Nanobody design against a bacterial DUF4242 domain-containing protein

Target sequence: MPRYLIERTFPDGLNLPMNDIGATALGGIIMRNAEKGVTWVQSFVSPDKSKSFCIYDSPSPEAIRSTAQKNSLPVDKITEVRVLDPYFYR

Starting nanobody, numbered sequentially along the chain: QVQLVESGGGLVQAGDSLRVSCAGSGFTSSVLVMGWFRQAPGKEREFVASIIRSGGTDYADSVRGRFTISRDNAESMMYLQMNSLKPEDTAVYYCAAYARRPGGSPGDGYKTYWGQGTQVTVSS

Structure prediction before any mutation:
Amino acid sequence: MPRYLIERTFPDGLNLPMNDIGATALGGIIMRNAEKGVTWVQSFVSPDKSKSFCIYDSPSPEAIRSTAQKNSLPVDKITEVRVLDPYFYR
Amino acid sequence: QVQLVESGGGLVQAGDSLRVSCAGSGFTSSVLVMGWFRQAPGKEREFVASIIRSGGTDYADSVRGRFTISRDNAESMMYLQMNSLKPEDTAVYYCAAYARRPGGSPGDGYKTYWGQGTQVTVSS
């Protein structure tokens, strides 16, 4: 399964409350992604919450854009990437 | 090995109720979110409902108010109560679970696991 880095900009800041409402919304996003074979792996968010850097496993960039539209998430750039992990050097 | 097994599908009449179940096993960590999907012949698999570990739910608009998802974390079970069934609800129903991969390959994270499906048929 190919892996992608997705860059997103949130002009008004990412608002994902650290409570059950936010967790439920995230659960819905995860499952709507799964509808297109898209799996959220991990995300990194800037301290001011204006940008995110999301790692996804997906069959294509088109599947990522389709699910992002369905979830109302912005997409600035999609870059195919590979894992580089210290474990590989042991 | 992670396994998800659906059960409880069958043939019912329009307006009837039916409950389908999903039994999970082989997870090495908490299952973050579980869900139900369905696929009718000639159509893409579509989202039906989801439930997070703490009980929060989400539903597709086509089933909201008619279907209820629930889960029993202690028994690794998930359920879908389907009321006021319509012929349009006819599909294979799949359960799915989003969880961390067992055995931890480098760079791995979470994965969506799928069951094999259970047939629900609603006649008029």
């Amino acid at each position: 399964m190919p892996r992608y880095l997705i860059e997103r900009t949130f002009p008004d800041g990412l608002n994902l409350p650290m409570n059950d409402i936010g967790a439920t919304a995230l659960g819905g996003i995860i499952m709507r992604n799964a509808e297109k074979g898209v799996t959220w792996v991990q995300s990194f968010v800037s301290p001011d919450k204006s940008k995110s850097f999301c790692i996804y496993d997906s069959p294509s960039p088109e599947a990522i854009r389709s699910t992002a539209q369905k979830n109302s998430l912005p997409v600035d750039k999609i870059t195919e990437v590979r894992v580089l992990d210290p474990y590989f050097y042991r | 090995q992670v396994q998800l097994v659906e059960s409880g599908g069958g043939l019912v009449q329009a307006g009837d109720s039916l409950r389908v179940s999903c039994a999970g096993s082989g997870f090495t960590s908490s299952v973050l979110v579980m869900g139900w999907f369905r696929q009718a012949p000639g159509k893409e698999r579509e989202f039906v409902a989801s439930i997070i570990r703490s009980g929060g739910t989400d539903y597709a608009d086509s089933v909201r108010g008619r279907f209820t998802i629930s889960r029993d974390n202690a028994e690794s079970m998930m359920y879908l109560q389907m009321n006021s069934l319509k012929p349009e609800d006819t599909a294979v129903y799949y359960c799915a679970a989003y969880a961390r991969r067992p055995g931890g390959s480098p760079g791995d994270g979470y994965k969506t696991y799928w069951g094999q499906g259970t047939q629900v048929t609603v006649s008029s």

All structures and binding outcomes here are predictions from computer modeling, not measurements.

1. Would you keep the S54N, G107S variant or drop it? Prediction: Either way; binding hardly shifts. In CDR2, Asn54 gives up serine's hydrogen bond to target Asp20, while in CDR3, Ser107 adds hydrogen bonding to target Asp85. Gain and loss may cancel. The starting design remains the parent, the best design so far, on which each new variant is built.

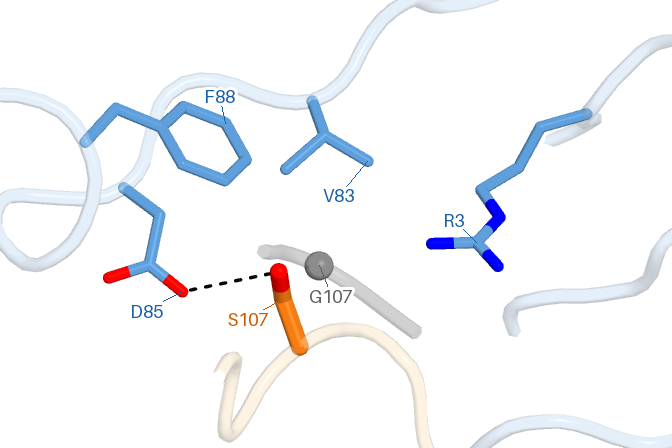
G107S near target Arg3 and Asp85, with the old side chain gray, the new one orange and target residues blue. Throughout, dashed lines are the polar contacts of just the one model drawn; the description keeps to bonds found in a majority of the models.

2. If G56A, D58W, Y98V and G107K were made, would binding suffer? Prediction: Yes, severely. No reliable bound structure emerges, so the cause is uncertain. Tryptophan cannot reproduce the salt bridge from CDR2 Asp58 to target Arg32, and Lys107 would put a positive charge near target Arg3. The parent stays.

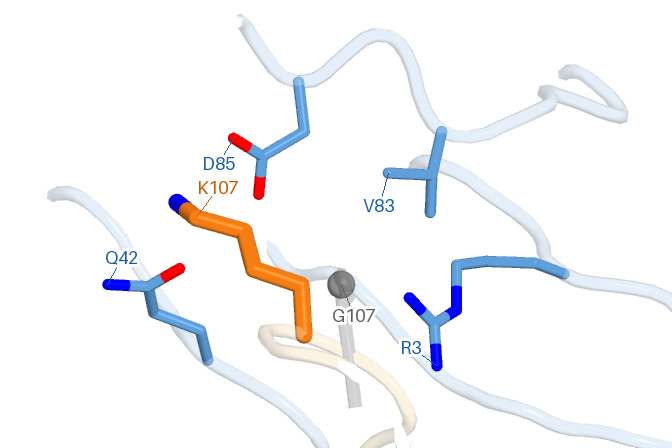
G107K with target Arg3, Gln42, Val83 and Asp85.

3. Could G35H, A96T, G109S and Y110S boost affinity for the target? Prediction: No, they likely reduce it sharply. The original residues only graze target Met31 or the Thr39 to Val41 strand, and the variant cannot be placed with confidence, so contacts explain little. Larger side chains at binder positions 35 and 96 might cause crowding. None is kept.

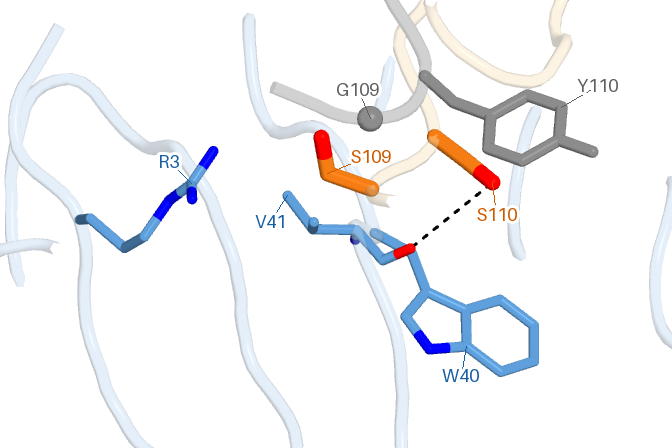
Y110S and G109S with target Arg3, Trp40 and Val41.

4. Is the S50V, G107Y variant one to keep or drop? Prediction: Either way; binding is about the same. In CDR2, Val50 retains the contact with target Met31 and adds Gly27. Tyr107 reaches target Val83, but its binder neighbor Pro106 leaves target Asp85 and Tyr87. Packing seems to be traded rather than gained, and the parent stands.

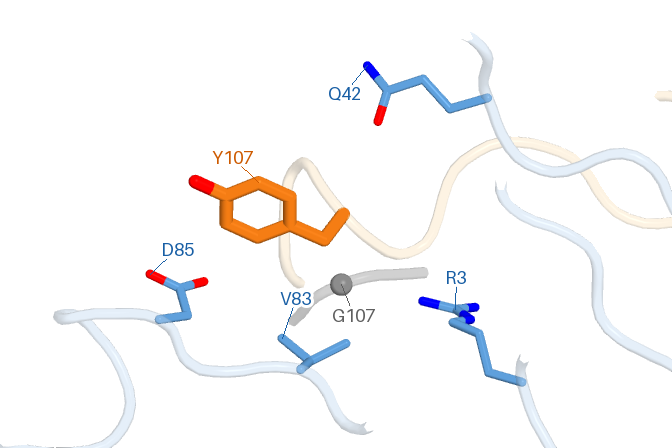
G107Y with target Arg3, Gln42, Val83 and Asp85.

5. Would binding suffer with S54R and Y98I? Prediction: Yes, it would. Arg54 barely reaches target Asp20, so the hydrogen bond goes and no salt bridge replaces it. In CDR3, Ile98 lies against target Ile30 and Met31 but loses tyrosine's packing and hydrogen bond with target Trp40. Either change could be responsible, and both are dropped.

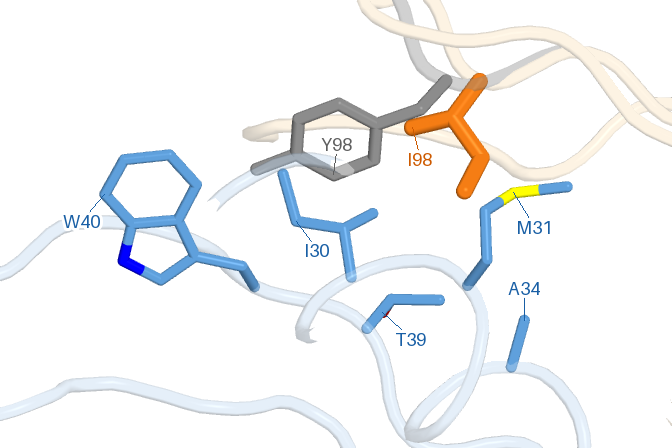
Y98I with target Ile30, Met31 and Trp40.

6. Could T57G, Y59W, Y98D and R101L strengthen binding? Prediction: No, it likely stays level. Asp98 keeps target Ile30 but loses Trp40. Leu101 sheds both a salt bridge to target Asp57 and an unfavorable approach to target Arg3, while Trp59 gains a backbone hydrogen bond to target Arg32. These effects may offset one another. The parent is unchanged.

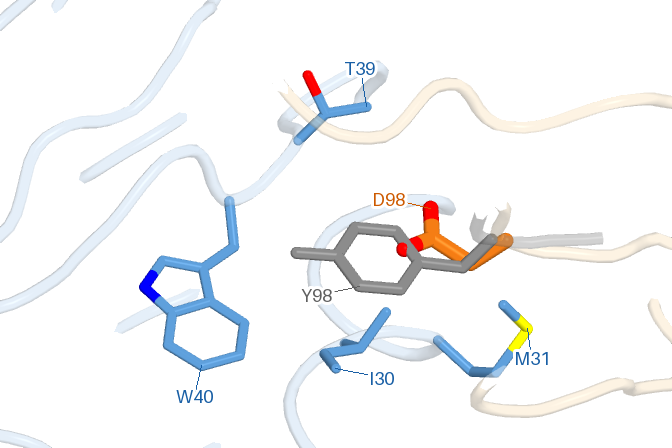
Y98D with target Ile30, Met31 and Trp40.

7. Would you keep or drop the L32M, T57S variant? Prediction: Keep it; binding improves. In CDR1, Leu32 has no lasting target contact, whereas the longer, flexible Met32 reaches the hydrophobic helix residues Leu26 and Ile30 of the target. Ser57, like threonine, only brushes target Thr24, and binder Arg101 no longer crowds target Arg3. The new packing is a plausible cause, though it is not tested alone. This variant becomes the parent.

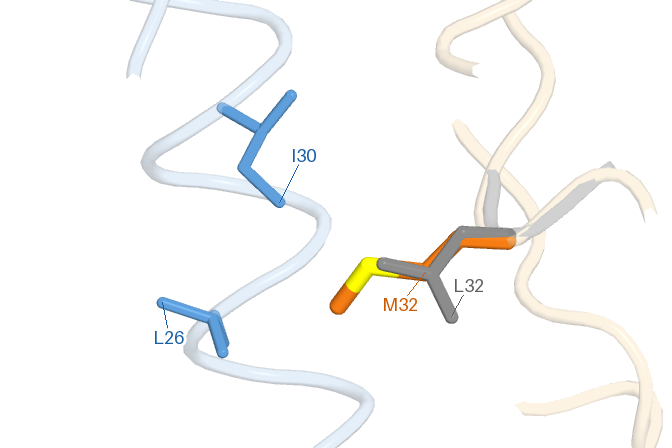
L32M with target Leu26 and Ile30.

8. If G56N and Y110L were made, would binding weaken? Prediction: Yes, it would weaken. Asn56 adds a hydrogen bond to target Thr24, but binder Asp58 and Phe47 both lose hold of target Arg32. Leu110 stays as peripheral as tyrosine. The new bond may be poor compensation for the salt bridge, and the variant is dropped.

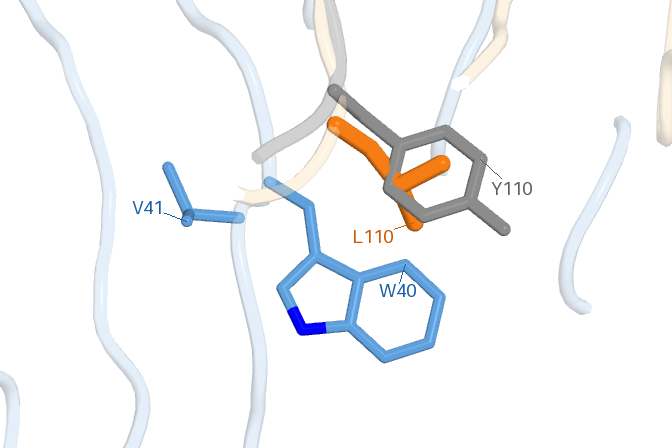
Y110L with target Trp40 and Val41.

9. Could Y98F and D108G raise affinity? Prediction: Yes, they likely do. Phe98 still packs against target Ile30 but gives up target Thr39 and Trp40, including the hydrogen bond made by tyrosine's hydroxyl. Gly108 just grazes target Val41, where aspartate grazed Arg3. The contacts do not explain the gain, although glycine might let CDR3 settle more comfortably. Both changes pass into the new parent.

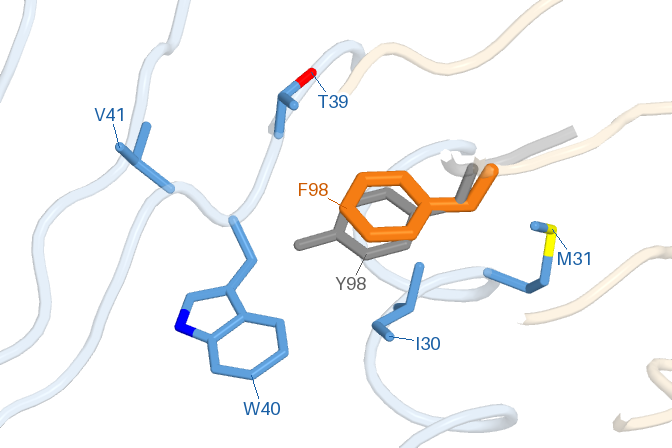
Y98F with target Ile30, Thr39 and Trp40.

10. Would you keep the D58E, R100T, K111E, T112M variant? Prediction: Keep it; binding improves. The longer Glu58 preserves the salt bridge to target Arg32. In CDR3, Met112 packs against target Met31, where threonine only skimmed Ala34, and binder Met32 now also reaches target Trp40. Positions 100 and 111 make no lasting contact before or after. Added hydrophobic packing may be what helps, but the four changes arrive together, and all enter the parent.

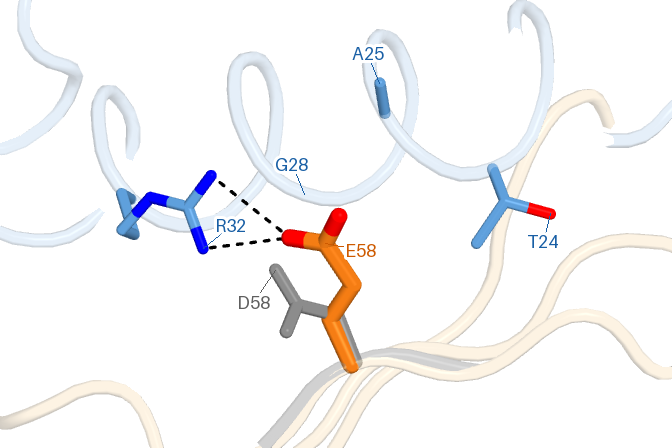
D58E with target Thr24, Gly28 and Arg32.

11. Would V33S and M34I hurt binding? Prediction: Yes, binding would suffer. In CDR1, Val33 fits against target Gly27, Ile30 and Met31, a nonpolar patch that the small, polar serine hardly reaches. Position 34 only brushes target Met31 with either side chain, so lost valine packing is the likelier cause. The parent is retained.

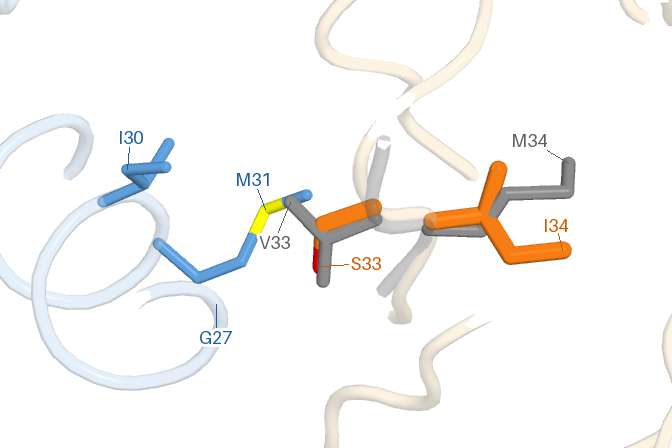
V33S and M34I with target Gly27, Ile30 and Met31.

12. Might S57T, E58L, G107L and M112S boost binding? Prediction: No, they likely reduce it. Leu58 exchanges the salt bridge to target Arg32 for packing on target Thr24, Ser112 loses target Met31, and binder Met32 slips off target Leu26 and Trp40. New contacts from binder Phe98 and Arg45 apparently fail to make up the difference. The variant is discarded.

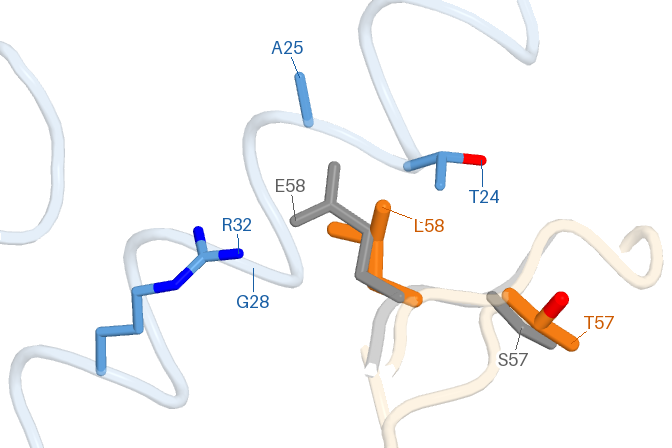
E58L and S57T with target Thr24, Gly28 and Arg32.

13. Would you keep or drop the S50G, I52T, E58G, G107N variant? Prediction: Drop it; binding suffers badly. Gly50 loses target Met31, Thr52 barely meets the target Ala23 and Thr24 that isoleucine covered, and Gly58 has no side chain to pair with target Arg32. Asn107 adds no stable contact. Trimming CDR2 this far probably leaves too little to grip the helix.

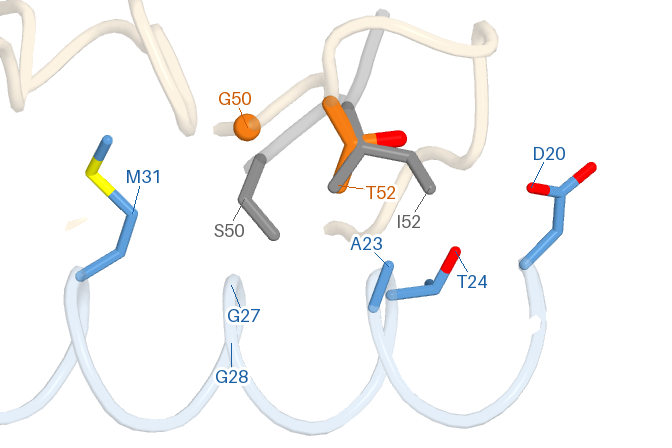
I52T and S50G with target Ala23, Thr24 and Met31.

14. If S50N, I52S, S57H and E58F were made, would binding suffer? Prediction: Yes, greatly. Asn50 gains a hydrogen bond to the backbone of target Gly27, and Phe58 rests on target Thr24 and Gly28. However, the salt bridge to target Arg32 disappears, Ser52 makes little contact, and binder Ser54 loses its hydrogen bond to target Asp20. These losses seem to dominate, and the parent stays.

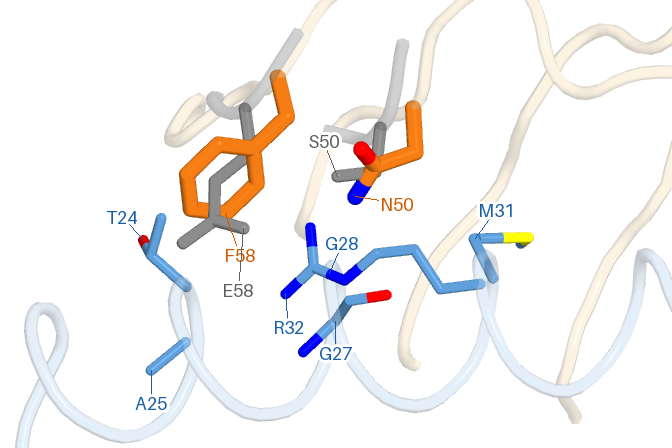
E58F and S50N with target Thr24, Gly27, Gly28 and Arg32.

15. Could S54P and E58Y increase affinity? Prediction: No, it likely falls steeply. Proline has no hydroxyl to offer target Asp20, and the uncharged Tyr58 only skims target Arg32, which binder Phe47 also releases. Binder Arg53 picks up a salt bridge with target Asp20, but that appears insufficient. Neither change is carried forward.

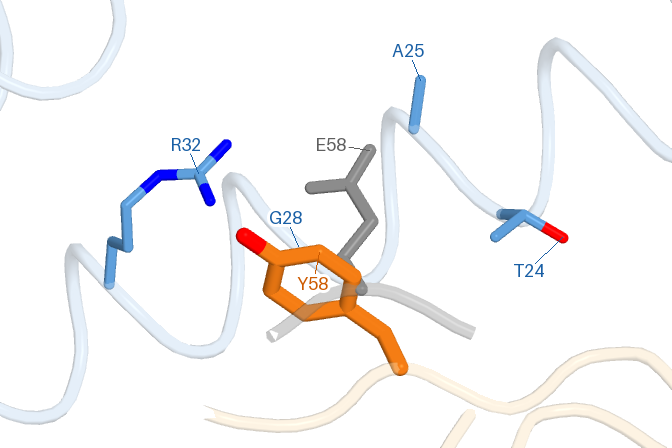
E58Y with target Thr24, Gly28 and Arg32.

16. Should the S54D, G56S variant be kept or dropped? Prediction: Drop it; binding is much weaker. Asp54 replaces the hydrogen bond to target Asp20 with a close approach between negative charges. Ser56 gains packing on target Thr24, while binder Phe47 loses target Arg32. Repulsion is a likely contributor, since the neutral Asn54 is tolerated in variant 1, albeit on a different parent.

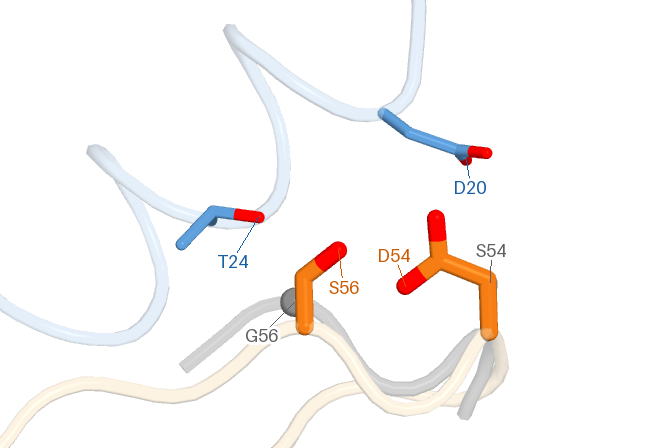
S54D and G56S with target Asp20 and Thr24.

17. With I52S and E58T, would binding suffer? Prediction: Yes, it would. Ser52 is too small to match isoleucine's packing on target Ala23 and Thr24, and the short, neutral Thr58 cannot form a salt bridge with target Arg32. Binder Met32 also loses target Trp40. Any of these could account for the decline, and the parent holds.

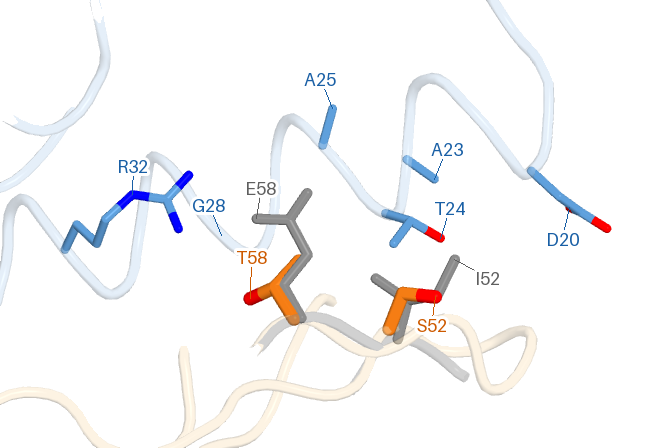
E58T and I52S with target Ala23, Thr24 and Arg32.

18. Could G56R, S57T, E58L and T100P tighten binding? Prediction: No, they likely weaken it greatly. Arg56 lies against target Asp20 without forming a salt bridge, and Leu58 abandons target Arg32, merely grazing Gly28. Binder Arg101 again approaches the like-charged target Arg3, perhaps because Pro100 reshapes CDR3. Poorer charge pairing may underlie the loss, and the variant is dropped.

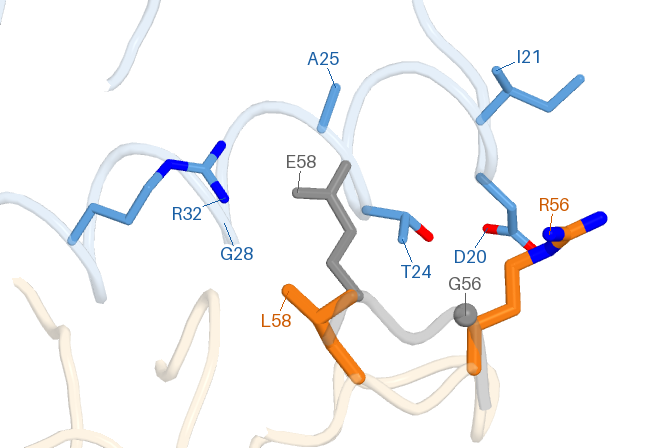
E58L and G56R with target Asp20, Gly28 and Arg32.

The best design overall is variant 10, which carries L32M, T57S, D58E, Y98F, R100T, D108G, K111E and T112M. It is predicted to bind far better than the starting nanobody, with a confidently modeled interface.

Final sequence: QVQLVESGGGLVQAGDSLRVSCAGSGFTSSVMVMGWFRQAPGKEREFVASIIRSGGSEYADSVRGRFTISRDNAESMMYLQMNSLKPEDTAVYYCAAFATRPGGSPGGGYEMYWGQGTQVTVSS

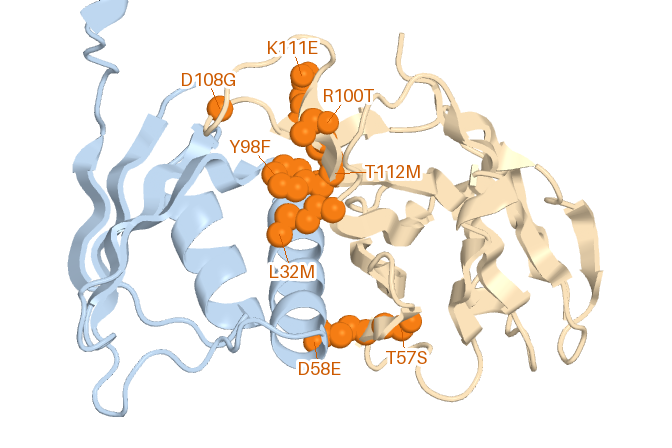
The whole final complex, with the target pale blue, the binder pale orange and side chains that differ from the start as orange spheres.

The predictions favor a binder that covers the target's helical face, especially Ile30 and Met31, with hydrophobic side chains. Met32, Val33 and Phe98 do this at target Ile30, while Val33, Met112 and framework Phe37 and Phe47 surround target Met31, joined by the small Ser50. Binder Ile52 covers target Ala23 and Thr24, and Trp114 covers target Ala34.

Around that patch, the models favor an acidic residue at binder position 58 for target Arg32, a small hydrogen-bond donor such as Ser54 for target Asp20, and the untested framework Glu44 paired with target Lys36. The hydrogen bond from binder position 98 to target Trp40 appears dispensable.

They disfavor removing the charge at binder position 58, placing an acid at 54, or putting small polar residues at 33 or 52. Every variant that does so is predicted to bind worse, although each carries other changes too.